Q: The target is a bacterial orotidine 5'-phosphate decarboxylase: MLDPRDRLIVGLDLPARAAAEELVANLGDAVGIYKIGMQLTFSGGFGLVRDLTDAGKSVFLDMKLLDIPNTVAGAVEAIAATGADFTTIHAYPQAMRAAVSARGDSGLKLLGVTVLTSLDDGDLSEAGYQGDLRDLVLRRAEQAAEIGMDGLICSPKEVAAIRAAVGDALELITPGIRPAGSDAGDQKRAATPSTAIRDGADRVVVARPITRAENPRAVAEAIVEEIGTAA

The starting nanobody is: QVQLQESGGGLVQAGGSLRLSCAASGRTSDTIPMGWFRQAPGTEREFVAAIFVNGDIQYYADSVKGRFTISIDKAKNTVYLQMNSLKPEDTAVYYCAALVVEDGGELVSYWGQGTQVTVSS

How does it sit, with each chain numbered sequentially rather than by an antibody scheme?

A: The structures here are predictions, and every verdict on binding comes from scoring their interfaces, not from measurement. The binder's framework and CDR3 cover target M38, Q39, F42 and F46, a largely hydrophobic helical patch. CDR2 lies along the target loop from K64 to D67, while CDR1 touches both regions.

Q: What does E106W in CDR3 do?

A: The mutant is predicted to bind far worse. E106 forms a salt bridge with target R50, which tryptophan cannot make. No reliable placement emerges for the mutant, so lost charge and added bulk are both only possible causes.

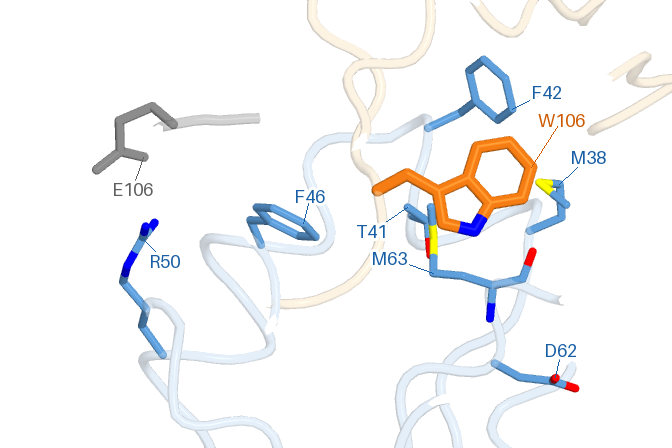
E106W is overlaid on the earlier pose near target F42, F46 and R50, with the old side chain gray, the new one orange and target residues blue. These views use one predicted model apiece and draw its polar contacts as dashes; the text goes by what most predictions agree on, which may be fewer bonds.

Q: And F52Y, in CDR2?

A: It is far superior by the score and becomes the baseline. Phenylalanine rests against target M38, K64 and L65. Tyrosine keeps M38 and K64 and adds hydrogen bonds to the backbone of target M63 and K64, suggesting that its hydroxyl anchors the ring to this loop. Binder R45 and F47 also gain backbone hydrogen bonds to target Q39.

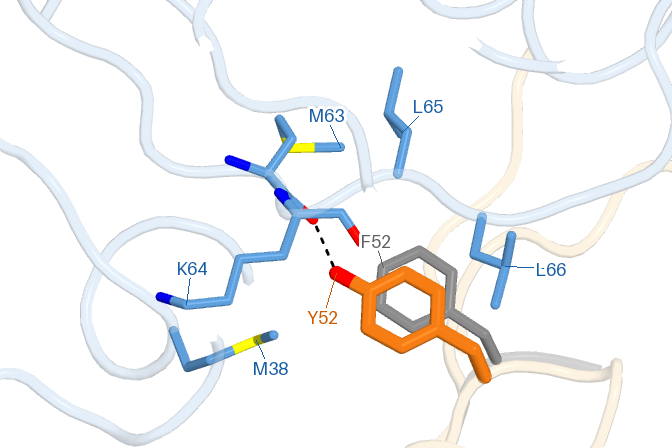
F52Y is shown with target M38, M63, K64 and L65.

Q: With Y52 in place, how does L107G in CDR3 fare?

A: Predicted binding is much worse. Leucine lies against target F46, A78 and I79, and the mutant has no dependable pose. Glycine probably leaves that hydrophobic patch uncovered and may loosen CDR3.

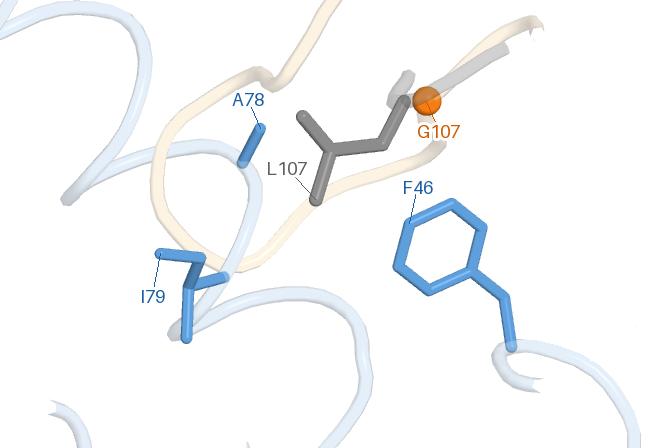
L107G is overlaid on the earlier pose beside target F46, A78 and I79.

Q: What about L99I in the same loop?

A: This mutant is predicted to bind better, and the change is carried forward. Both residues touch target F42 and F46, but isoleucine trades target M63 for T41. Branching nearer the backbone may fit this helical surface more closely.

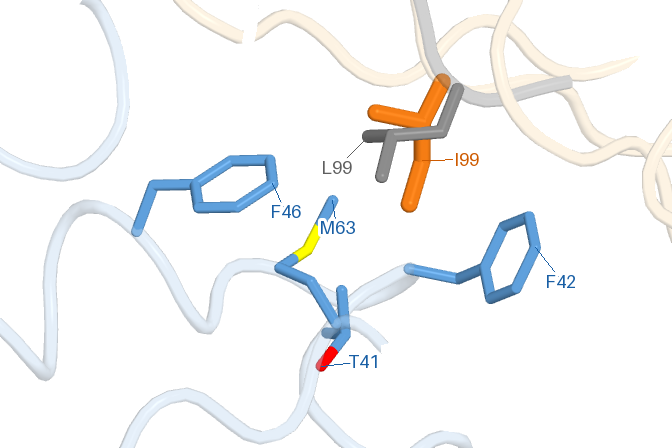
L99I appears among target T41, F42, F46 and M63.

Q: How does I32Y in CDR1 compare?

A: It is inferior by the score. Isoleucine contacts target M63 and A75, whereas tyrosine lies against target T71 and A75 and hydrogen-bonds to their backbone. Binder E44 also loses target P15. The new bonds apparently do not repay the altered packing.

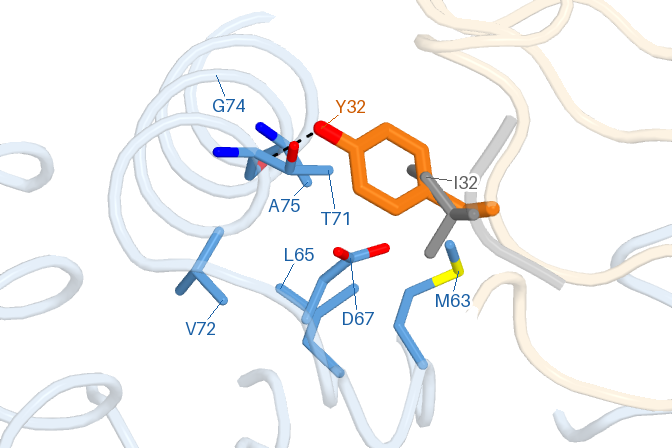
I32Y is shown with target M63, T71 and A75.

Q: What happens with A50W in CDR2?

A: The prediction is for far worse binding. Alanine only grazes target M38, while tryptophan presses against M38 and F42. The added contact does not explain the drop, though such a large ring may crowd the interface.

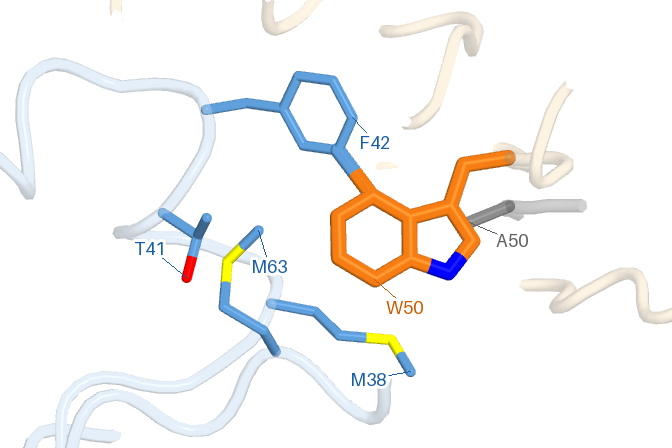
A50W appears beside target M38 and F42.

Q: And A97M in CDR3?

A: By the score, it is far inferior. Either residue touches target F42, but the neighbours rearrange: binder F37 exchanges target Q39 for S43, and binder I99 loses target T41. The longer side chain seems to disturb the packing around it.

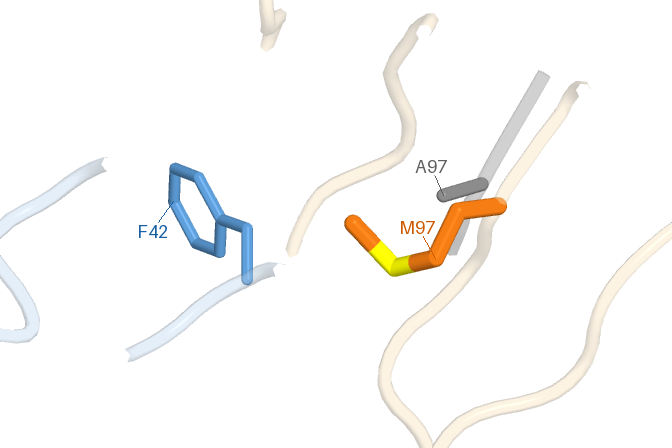
A97M is drawn with target F42.

Q: What comes of Y59N in CDR2?

A: It is predicted to bind much worse. Tyrosine leans on target M38 and K64 and hydrogen-bonds to target H90. Asparagine scarcely reaches the first two and loses that bond, while binder F47 loses its backbone bond to target Q39. The site appears to need tyrosine's reach.

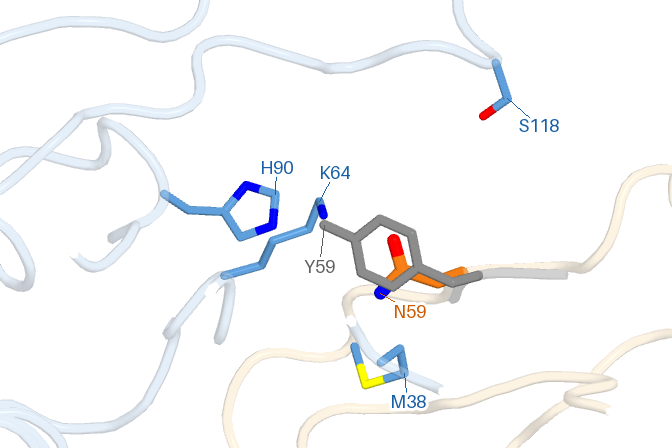
Y59N is shown with target M38, K64 and H90.

Q: How about N54K, also in CDR2?

A: The score rates it inferior. Asparagine hydrogen-bonds to target D67; lysine touches target D67 and I68 with neither that bond nor a salt bridge. An opposite charge probably helps little without suitable geometry.

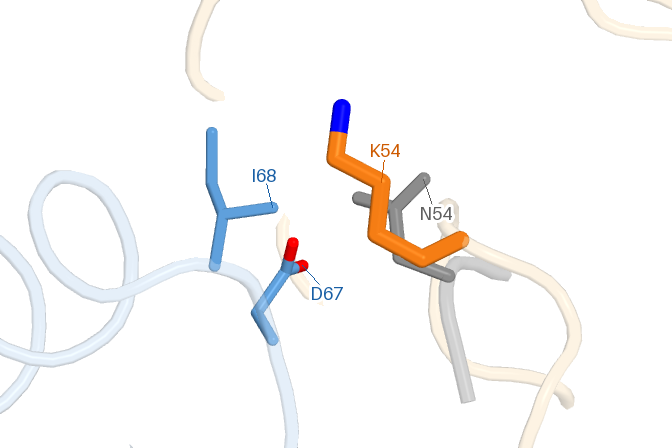
N54K appears beside target D67 and I68.

Q: What does nearby I57F do?

A: It is about level by the score, so the baseline keeps isoleucine. Both residues contact target L66 and H90. Phenylalanine also reaches target Y92, to no evident benefit, suggesting some tolerance for hydrophobic size here.

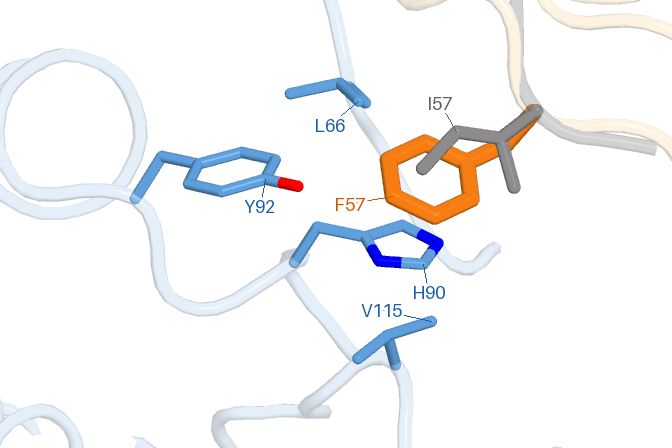
I57F is drawn with target L66, H90 and Y92.

Q: And Y52D?

A: This mutant is far inferior by the score. Tyrosine's contacts with target M38 and K64 and its bond to the M63 backbone give way to contact with target L66 alone. The binder's backbone bonds to target Q39 vanish, as does the bond from binder N54 to target D67. A short, charged group seems unable to replace the ring.

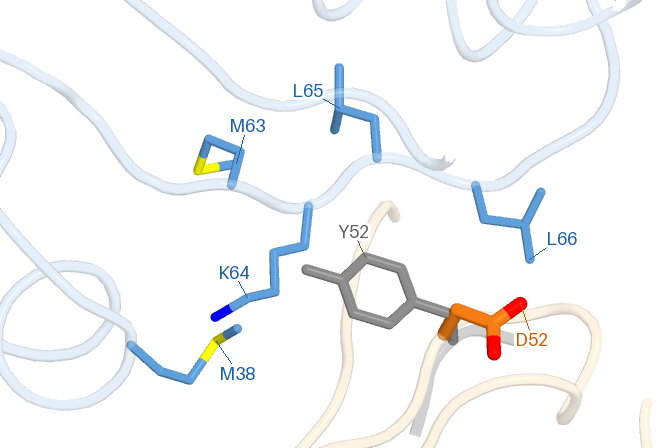
Y52D is shown with target M38, M63, K64 and L66.

Q: How does I99W in CDR3 turn out?

A: Much worse binding is predicted. Isoleucine fits against target T41, F42 and F46, and tryptophan may be too large for that space. The mutant cannot be placed with confidence, so its contacts are unknown.

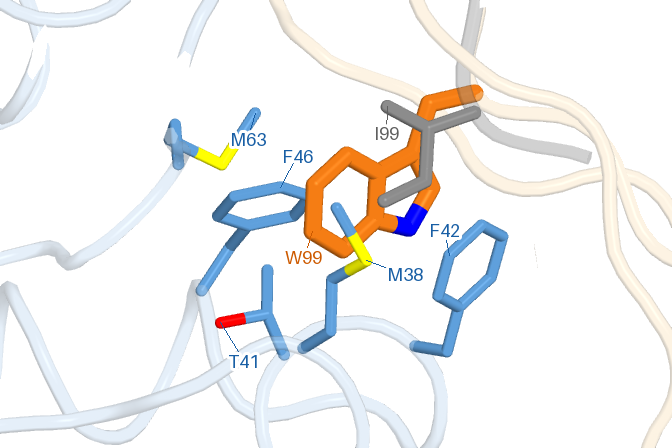
I99W is overlaid on the earlier pose near target T41, F42 and F46.

Q: What about Y52K in CDR2?

A: It is predicted to bind far worse. Lysine hydrogen-bonds to the backbone of target M63 and K64, yet lacks tyrosine's contact with target M38, and the binder's backbone bonds to target Q39 disappear. Bonding to the loop appears insufficient without the ring.

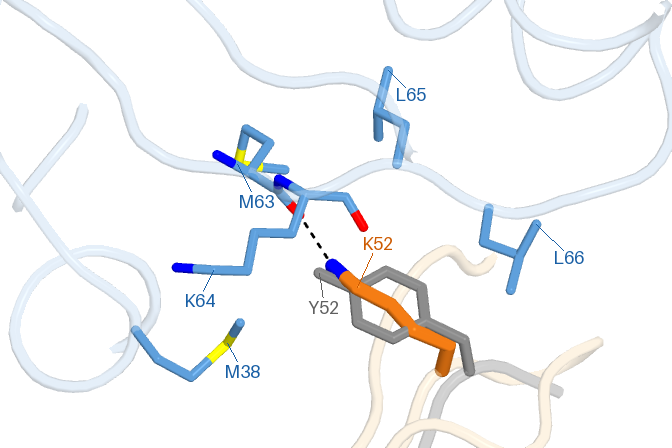
Y52K appears with target M38, M63 and K64.

Q: And I99M in CDR3?

A: That change is far inferior by the score. Methionine retains target T41, F42 and F46 and adds M63, so the contacts offer no clear explanation. Its flexibility might be a cost.

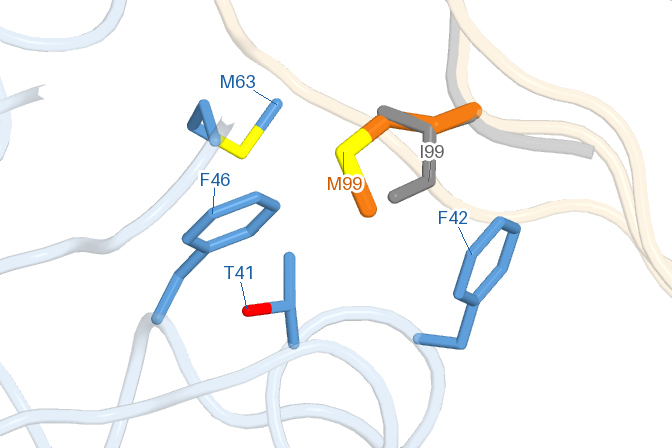
I99M is drawn among target T41, F42, F46 and M63.

Q: How does V101L in that loop fare?

A: It is superior by the score and joins the baseline. Valine touches target A78, while the longer leucine meets T71 and G74, perhaps seating CDR3 better on that helix. Binder I32 also gains target T71, binder Y52 gains target L66, and binder W111 bonds to the backbone of target F42.

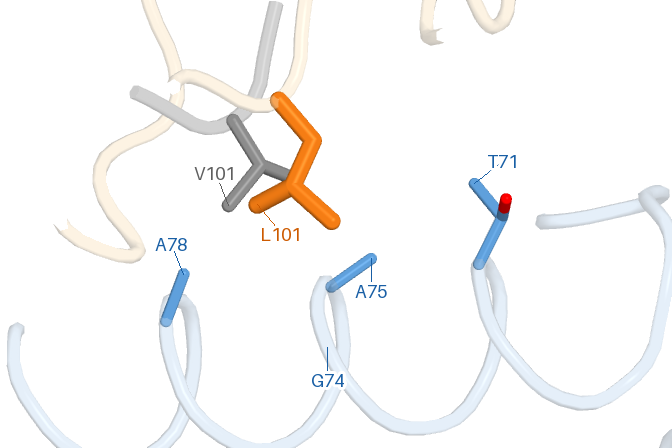
V101L is shown beside target T71, G74 and A78.

Q: What does Y52I in CDR2 do?

A: Predicted binding is worse. Isoleucine keeps only target L66, giving up M38, K64 and the hydrogen bonds to the loop backbone. Hydrophobic character alone apparently cannot match a ring with a hydroxyl.

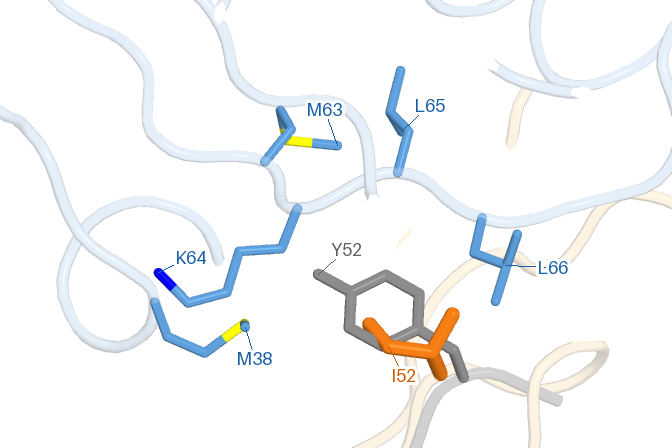
Y52I appears with target M38, M63, K64 and L66.

Q: Which design is best overall?

A: The one carrying F52Y, L99I and V101L, which is predicted to bind far better than the start: QVQLQESGGGLVQAGGSLRLSCAASGRTSDTIPMGWFRQAPGTEREFVAAIYVNGDIQYYADSVKGRFTISIDKAKNTVYLQMNSLKPEDTAVYYCAAIVLEDGGELVSYWGQGTQVTVSS

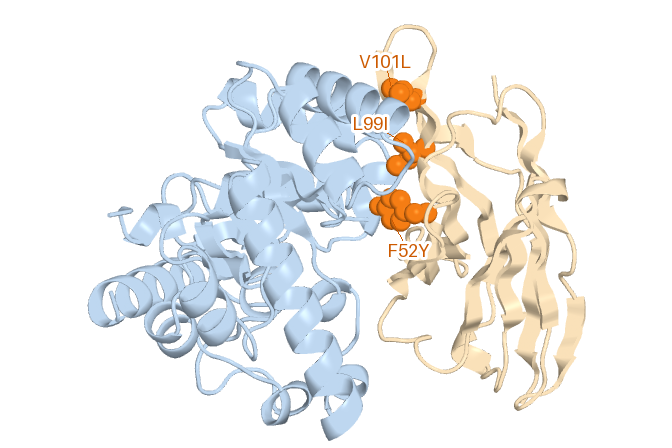
The final complex shows the target in pale blue and the binder in pale orange, with binder Y52, I99 and L101 as orange spheres.

Q: What does this target want from a binder?

A: The predictions favor closely fitted hydrophobic cover for its helices. Binder P33, F37, A97, I99 and W111 surround target F42, with small alanine preferred at 97 and isoleucine at 99. Leucines at binder 101 and 107 extend the cover to target T71, G74, A78 and I79.

Along the target loop, they favor packing combined with well-placed hydrogen bonds: binder Y52 to the backbone of target M63 and K64, binder N54 to target D67, and binder Y59 to nearby target H90. Binder position 57 accepts isoleucine or phenylalanine.

In the binder, they disfavor bulk at 32, 50 and 97, tryptophan or methionine at 99, tryptophan at 106, glycine at 107, lysine at 54, and giving up the tyrosine at 52 or 59. Extra contacts alone are a poor guide to better predicted binding.